# Designing an antibody Fv against Listeria Lmo2424

A methionine in a loop of the Listeria protein Lmo2424 sat between the two chains of the starting antibody Fv, offering a flexible, greasy side chain next to polar backbone groups. All structures and binding outcomes here were predicted by computation, and none was measured.

Target: MRTAQKKGEDFVVFFFTPMCGSCQIASRLVDVVIEADGIQTEVAKVNLNYVPDIAQSLEITSVPALVKFKNGQPADLSYQLHDATAIFEFLYSE

Starting Fv: VH: EVQLVQSGPELKKPGASVKVSCKASGYTFTDDDINWVRQAPGQGLEWMGWIIPYDGETTYADDFKGRFVFSLDTSVSTAYLQISSLKAEDTAVYYCERISVEMNWGQGTLVTVSS VL: DIQVTQSPSSLSASVGDRVTITCITSTDDDVELNWYQQKPGKVPKLLISGASTLQPGVPSRFSGSGSGTDFTLTISSLQPEDVATYYCLQALGGLNTFGQGTKVEIK

In silico complex, binder last:
Amino acid sequence: MRTAQKKGEDFVVFFFTPMCGSCQIASRLVDVVIEADGIQTEVAKVNLNYVPDIAQSLEITSVPALVKFKNGQPADLSYQLHDATAIFEFLYSE
Amino acid sequence: EVQLVQSGPELKKPGASVKVSCKASGYTFTDDDINWVRQAPGQGLEWMGWIIPYDGETTYADDFKGRFVFSLDTSVSTAYLQISSLKAEDTAVYYCERISVEMNWGQGTLVTVSS
Amino acid sequence: DIQVTQSPSSLSASVGDRVTITCITSTDDDVELNWYQQKPGKVPKLLISGASTLQPGVPSRFSGSGSGTDFTLTISSLQPEDVATYYCLQALGGLNTFGQGTKVEIK
Repeated sequence: MRTAQKKGEDFVVFFFTPMCGSCQIASRLVDVVIEADGIQTEVAKVNLNYVPDIAQSLEITSVPALVKFKNGQPADLSYQLHDATAIFEFLYSE
Repeated sequence: EVQLVQSGPELKKPGASVKVSCKASGYTFTDDDINWVRQAPGQGLEWMGWIIPYDGETTYADDFKGRFVFSLDTSVSTAYLQISSLKAEDTAVYYCERISVEMNWGQGTLVTVSS
Repeated sequence: DIQVTQSPSSLSASVGDRVTITCITSTDDDVELNWYQQKPGKVPKLLISGASTLQPGVPSRFSGSGSGTDFTLTISSLQPEDVATYYCLQALGGLNTFGQGTKVEIK
């Protein structure tokens, strides 16, 4: 779930690494937010170790990270993944 | 540039306590986890656990549940490892490590426990 | 609880030799396998992340491969500056486990 960039779609990516403890917590919070809202937002979870070129091009400097894509292009980035409210606001803000 | 600067070597007697500091600079301290890693003299690396500076949440490897406590002072971008009731087998170099897109290590702190 | 088996525990090779070090992880499920180098008296250094991704500044003679539970670090042509102890690290669900280490020497 990576070719959505090529299709020019709107989507969100959660970047993580398995070594990252805070990523495990944030991943669960993302799941909670998505479940509470139903089927409204597609969030792909991507292990950054398998896509180092993408990390570089997006200038991702920390994990976990959420990135919004609009028309297949990066539009917004957040490292504020420490509570469900922050994640909800990022996912559902314009 | 990212730096993790640890406190100096410690010589302790069994039963004492020690607190190792790890001062971070060059990044936003609350953004990235701090891991602690132990290496006894002549031995391999042992992962001890992590602390999340944003909220102080911790996880300890099984062998390090009990006498080992991670803590923080975010006002000075510093992580701490406290070891209580020191034993001779606690003699080791203790490293802090930043876990992010890149990994950064402190220089290590030798703690020697000797009667 | 979680075990990672690294082999051999030590090896001695000549300059120019191909060296391989193996790690067997405790599970094949969503594991990240990383390789670290620790030269004598120095702090550990990440060489390879995610089994095969070479870190910036690491010589191209280092490579990693594997999947499932079986992972290999290869040095295609051993150099004198490669004398070190090498560790694999299994990362799974926020829990990390180092292998026992492999001490590499020049004979």

Numbering runs sequentially along each chain, without an antibody numbering scheme. The methionine is target Met19.

## 1. Heavy-chain Ile99Thr + Ser100Asp

In CDR-H3, Ile99 packed against target Met19 and Ser100 hydrogen-bonded to the backbone of target Thr61. The edited design was predicted to come out far behind the starting Fv. It had no reliable docked arrangement, so contacts could not explain the loss.

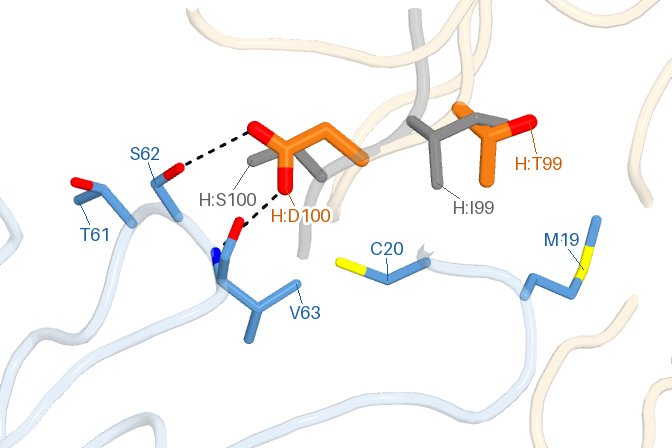
Heavy-chain Ile99Thr + Ser100Asp near target Met19, Thr61 and Ser62, with old side chains gray, new ones orange and target residues blue. Each close-up shows one of several predicted models, with close polar atoms joined by dashes; a bond that most other predictions lack is treated as absent in the text.

## 2. Heavy-chain Asp32His + Ile99Thr + Ser100Asp + light-chain Thr53Pro

The same pair was joined by edits at Asp32, which hydrogen-bonded to target Ser62, and Thr53, which rested on target Pro52. The modelled complex was more stable, and this became the running best.

The pose shifted. Asp100 hydrogen-bonded to target Ser62 and the Val63 backbone, while heavy-chain Asn35 and Trp47 joined Thr99 around target Met19. His32 only grazed target Ser62, and Pro53 stayed on target Pro52. One or both added edits apparently made the CDR-H3 pair workable.

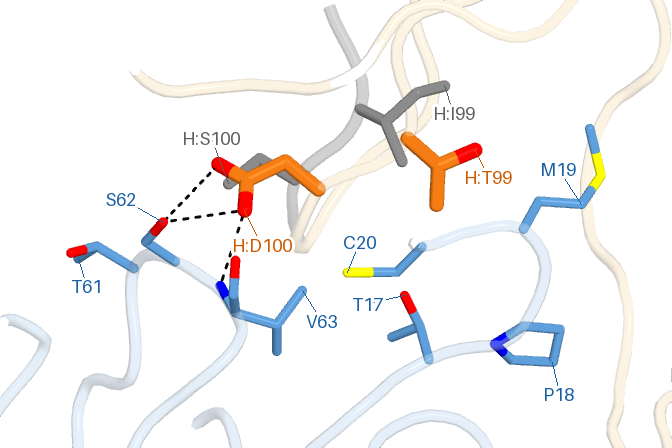
Heavy-chain Ile99Thr + Ser100Asp near target Met19, Ser62 and Val63.

## 3. Light-chain Asp29Glu

Asp29, in CDR-L1, had no lasting target contact. The variant showed essentially unchanged predicted binding and was not kept. Glu29 made no steady contact either, so the extra length probably had nothing to act on.

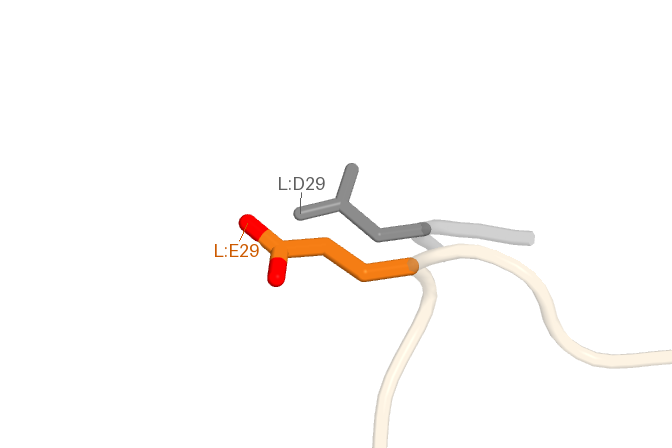
Light-chain Asp29Glu, with no target residue close enough to draw.

## 4. Heavy-chain Asp100Gly + light-chain Asn96Leu

Asp100 bonded to target Ser62 and Val63, while Asn96, in CDR-L3, touched target Met19 and hydrogen-bonded to its backbone. Together the edits lowered predicted affinity. Gly100 barely reached the target, and Leu96 packed on target Pro18 and Met19 without the bond. Either loss of polar contact could have been responsible.

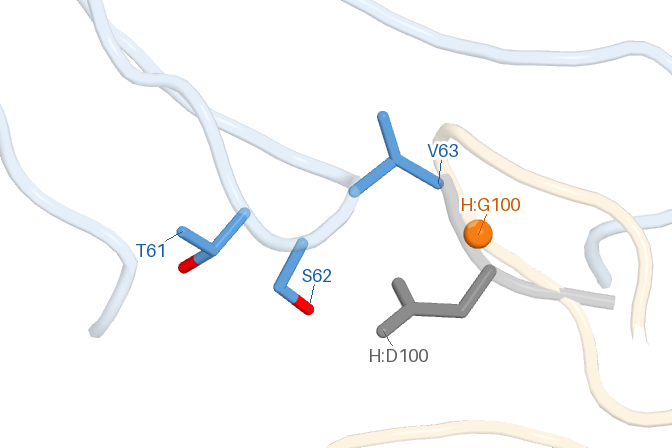
Heavy-chain Asp100Gly near target Thr61, Ser62 and Val63.

## 5. Heavy-chain Met103Ile

Met103, in CDR-H3, made no steady target contact. The computed verdict was strongly destabilizing for binding. Ile103 also stayed off the target, but light-chain Asn34 and Leu46 lost target Asn49, and light-chain Asn96 lost its backbone bond. The branched side chain may have disturbed how the two chains fit together.

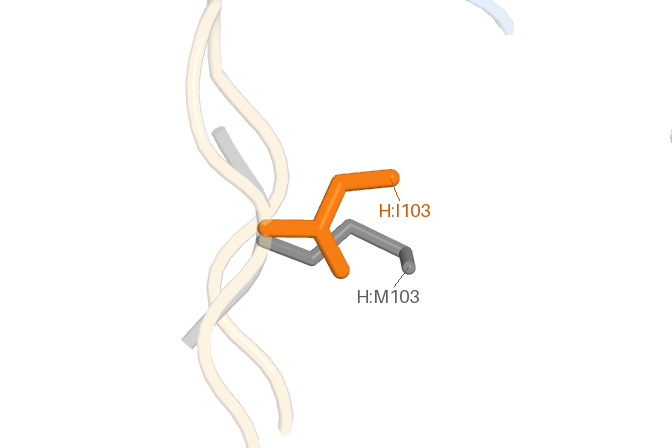
Heavy-chain Met103Ile, with no target residue within drawing range.

## 6. Heavy-chain Val101Asn + light-chain Val31Phe

Val101 nestled against target Leu48, Ile60, Thr61 and Ser62, and Val31 brushed target Tyr50. This variant was a drop, predicted to bind far worse. No trustworthy pose emerged. An amide may have suited the partly greasy patch poorly, though Phe31 could also have been at fault.

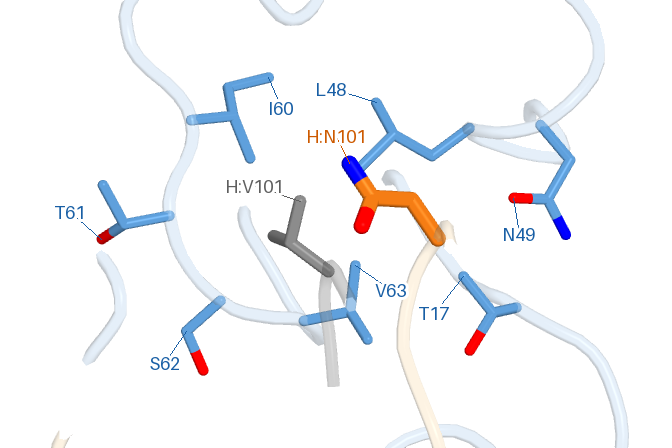
Heavy-chain Val101Asn near target Leu48, Ile60, Thr61 and Ser62.

## 7. Light-chain Leu89Ile + Asn96Asp

Both old residues touched target Met19, with Asn96 also bonding to its backbone. The design was predicted to fall far behind the running best. The new residues kept those contacts and Asp96 added a bond to target Gln24, but heavy-chain Trp47 and Trp50 left the methionine. A charge or altered branching may have upset this pocket.

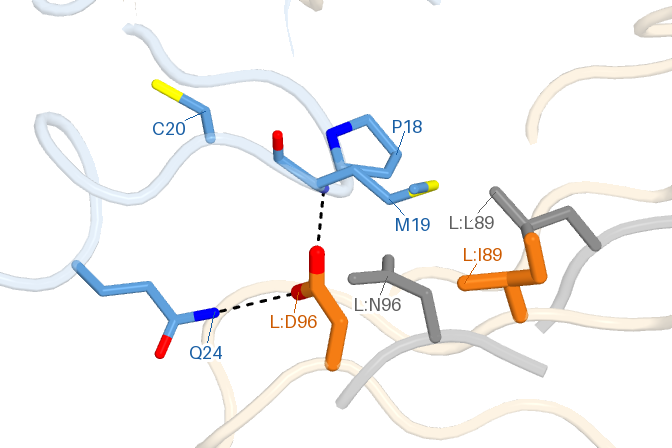
Light-chain Leu89Ile + Asn96Asp near target Pro18, Met19 and Gln24.

## 8. Light-chain Gln55Arg

Gln55, in CDR-L2, hydrogen-bonded to the backbone of target Asn49. Following the edit, the modelled complex was less stable. Arg55 still bonded to that residue, but light-chain Leu33 and Asn34 lost their bonds to target Tyr50 and Asn49. In this setting, the longer side chain seemed to unsettle its neighbours.

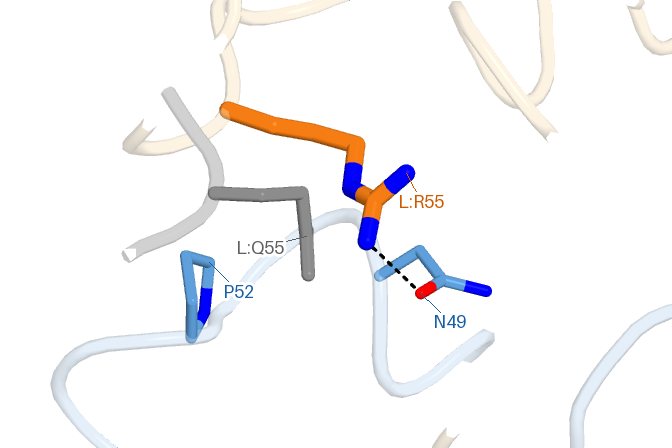
Light-chain Gln55Arg near target Asn49 and Pro52.

## 9. Heavy-chain Ile52Glu + light-chain Asn96Phe

Ile52, in CDR-H2, lay on target Gly21 and Ile25, and Asn96 held the target Met19 backbone. The variant showed poorer predicted binding. In a shifted pose, Glu52 only skimmed target Ser22 and His82, while Phe96 spread from target Met19 to Gln24 without the bond. Lost nonpolar packing at 52 or crowding at 96 could explain it.

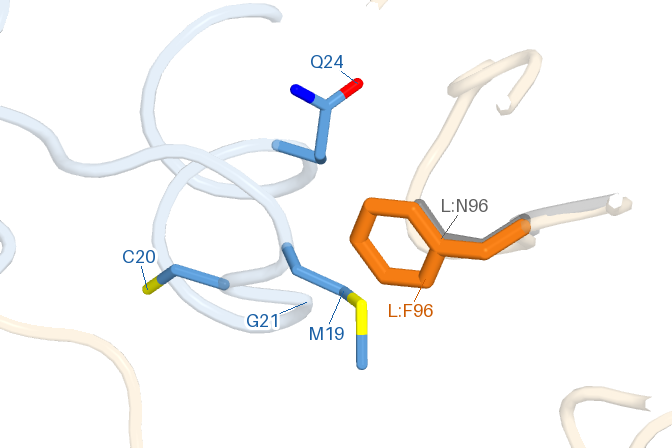
Light-chain Asn96Phe near target Met19, Cys20, Gly21 and Gln24, with the old binder laid onto the new pose.

## 10. Heavy-chain Ile34Val + Ile52Leu + Tyr54Leu + light-chain Asn96Ile

Ile34 had no steady target contact, while Ile52 touched target Gly21 and Ile25, Tyr54 target His82, and Asn96 target Met19. These edits sharply lowered predicted affinity. With no dependable pose, the cause remained unresolved.

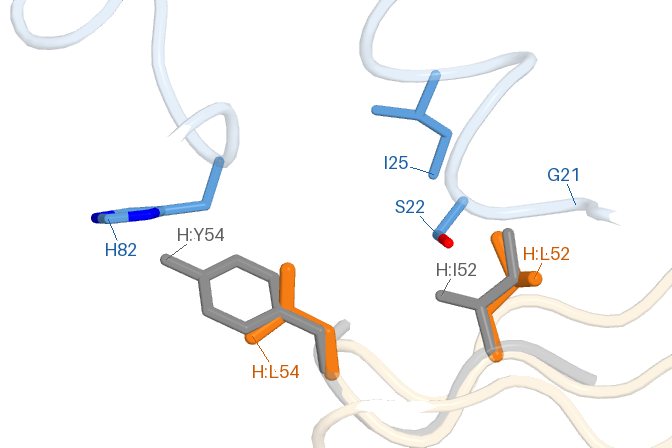
Heavy-chain Ile52Leu + Tyr54Leu near target Gly21, Ser22, Ile25 and His82.

## 11. Heavy-chain Asp55Glu + light-chain Leu33Phe

Asp55 grazed target Ile25, and the Leu33 backbone hydrogen-bonded to target Tyr50. The pair was computed to be destabilizing for binding. Glu55 remained peripheral, and Phe33 lost the bond. The ring may have displaced the backbone, although neither edit was tried alone.

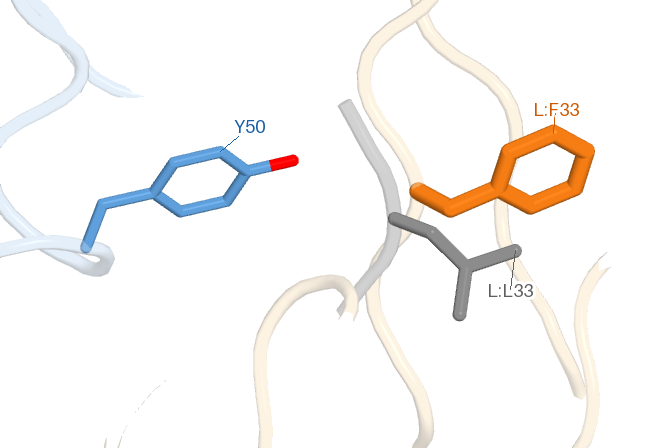
Light-chain Leu33Phe near target Tyr50.

## 12. Light-chain Leu33Asn

This edit changed only Leu33, whose backbone bonded to target Tyr50. It was a drop, with far worse binding expected. Asn33 lost contact, light-chain Asn34 lost its bond to target Asn49, and light-chain Ala91 left target Pro18. Leucine's size and greasiness probably held CDR-L1 in shape.

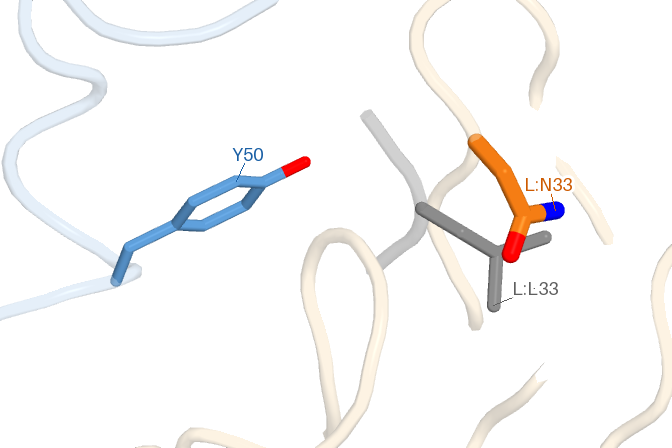
Light-chain Leu33Asn near target Tyr50.

## 13. Heavy-chain Asp100Asn

Asp100 hydrogen-bonded to target Ser62 and the Val63 backbone. The variant was predicted to come out ahead and became the running best. Asn100 bonded to the backbones of target Thr61 and Val63 while packing on Ser62. An amide can both donate and accept hydrogen bonds, which likely suited this backbone better than a charged acceptor.

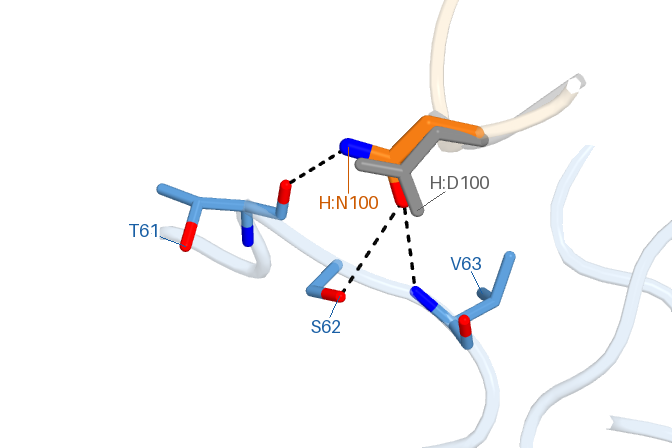
Heavy-chain Asp100Asn near target Thr61, Ser62 and Val63.

## 14. Heavy-chain Trp50Val + Ile52Asp

Trp50 covered target Met19, Cys20, Gly21 and Gln24, and Ile52 touched target Gly21 and Ile25. The modelled complex was far less stable, with no settled pose. Removing so much nonpolar surface plausibly left the start of the target helix uncovered.

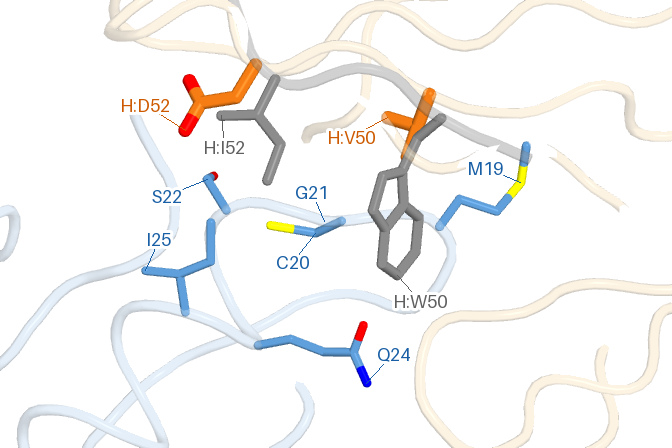
Heavy-chain Trp50Val + Ile52Asp near target Met19, Gly21, Gln24 and Ile25.

## 15. Heavy-chain Asp33Tyr + Trp50Tyr + Tyr54Gln + Glu57Val

Asp33 hydrogen-bonded to the target Gly21 and Ser22 backbone and the Ser22 side chain. Trp50 lay alongside, Tyr54 met target His82, and Glu57 brushed target Ile25. The variant showed far poorer predicted binding and no reliable pose. Carboxylates suit the free backbone NH groups at the start of a helix, so losing Asp33 was one plausible cause among several.

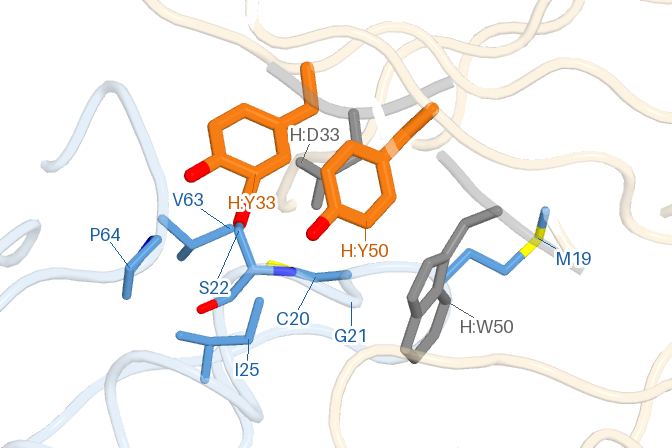
Heavy-chain Asp33Tyr + Trp50Tyr near target Met19, Gly21, Ser22 and Ile25.

## 16. Heavy-chain Asp33Phe + Val101Asn

Asp33 bonded to target Gly21 and Ser22, and Val101 filled the patch by target Leu48 and Ile60. The edits greatly lowered predicted affinity and left the docking uncertain. Both positions had featured in earlier large losses, but never alone, so the blame could not be divided.

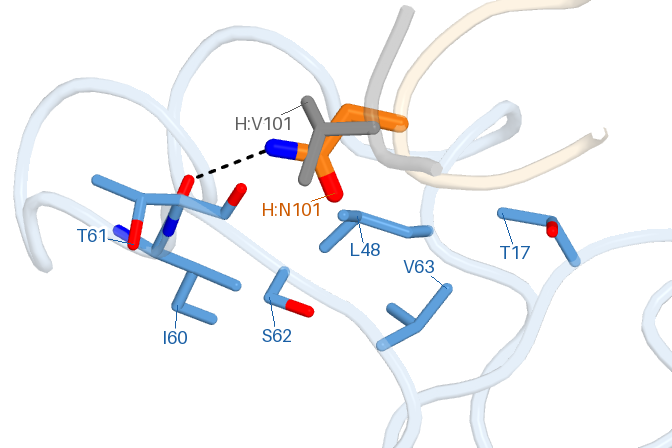
Heavy-chain Val101Asn near target Leu48, Ile60 and Ser62.

## 17. Heavy-chain Ile52Phe + light-chain Gln55Arg

Ile52 packed on target Gly21 and Ile25, and Gln55 bonded to the target Asn49 backbone. The computed verdict was stabilizing for binding, making this the running best.

Phe52 covered target Ser22 and Ile25, and Arg55 bonded to target Asn49. Heavy-chain Trp50 also reached target Ile25, and heavy-chain Glu57 formed a salt bridge with target Arg28, although some contacts to target Met19 were lost. Since Arg55 alone had hurt in design 8, the broad ring was the likelier contributor, but it was never isolated.

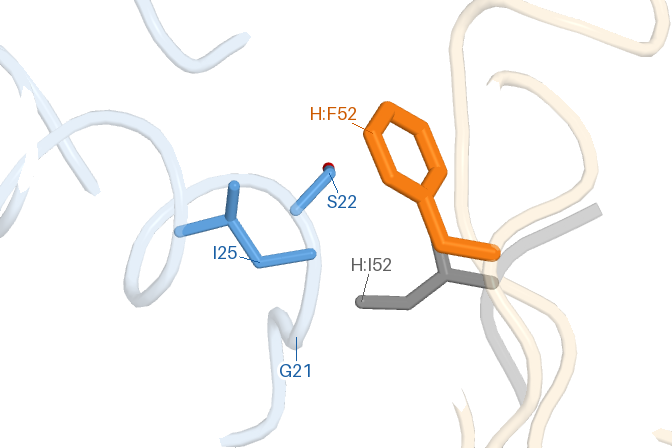
Heavy-chain Ile52Phe near target Gly21, Ser22 and Ile25.

## 18. Light-chain Leu89Asp + Gly94Asp

Leu89 packed on target Met19, and Gly94 grazed target Gln24. This was a drop, predicted to bind far worse. Asp94 gained a salt bridge to target Arg28, but Asp89 left the methionine, and light-chain backbone bonds to target Asn47 and Tyr50 disappeared. A charge in the methionine pocket may have cost more than the bridge returned.

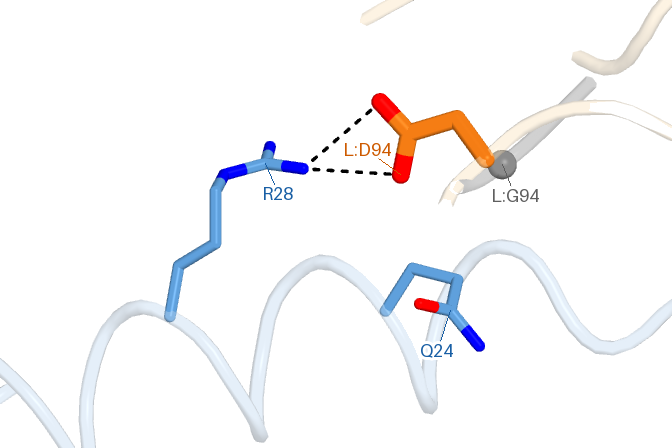
Light-chain Gly94Asp near target Gln24 and Arg28.

## What the target wants

Design 17 was the overall best, with a confidently modelled interface and far better predicted binding than the start. It carried heavy-chain Asp32His + Ile52Phe + Ile99Thr + Ser100Asn and light-chain Thr53Pro + Gln55Arg.

Final Fv: VH: EVQLVQSGPELKKPGASVKVSCKASGYTFTDHDINWVRQAPGQGLEWMGWIFPYDGETTYADDFKGRFVFSLDTSVSTAYLQISSLKAEDTAVYYCERTNVEMNWGQGTLVTVSS VL: DIQVTQSPSSLSASVGDRVTITCITSTDDDVELNWYQQKPGKVPKLLISGASPLRPGVPSRFSGSGSGTDFTLTISSLQPEDVATYYCLQALGGLNTFGQGTKVEIK

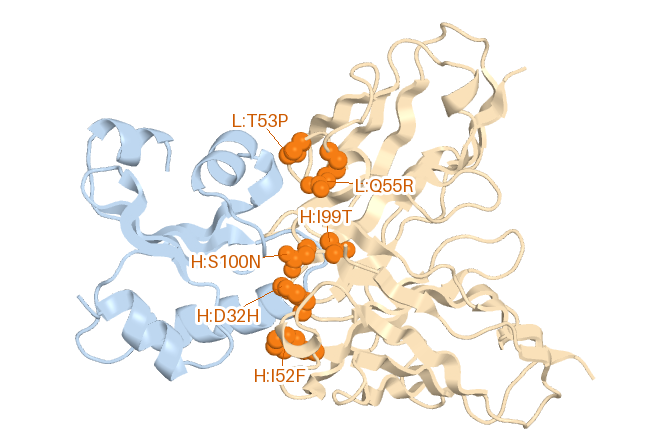
The final complex, with the target pale blue, the binder pale orange and side chains that differ from the start as orange spheres.

The predictions favored enclosing target Met19 with heavy-chain Asn35, Glu97 and Thr99 and light-chain Leu89 and Asn96. Along target Gly21 to Ile25, they favored heavy-chain Asp33 for backbone bonds and broad aromatics at heavy-chain 50 and 52, with Glu57 reaching target Arg28. Target Thr61 to Val63 suited a neutral amide at heavy-chain 100 beside a small nonpolar Val101, while the light chain supplied hydrogen bonds to target Asn47, Asn49 and Tyr50.

Designs fared worse in the predictions when they added acids at light-chain 89 or heavy-chain 52, or replaced heavy-chain Asp33, Trp50, Val101 or light-chain Asn96, though all that evidence came from combined edits. Single edits argued for preserving heavy-chain Met103 and light-chain Leu33, whose side chains probably supported the binding loops.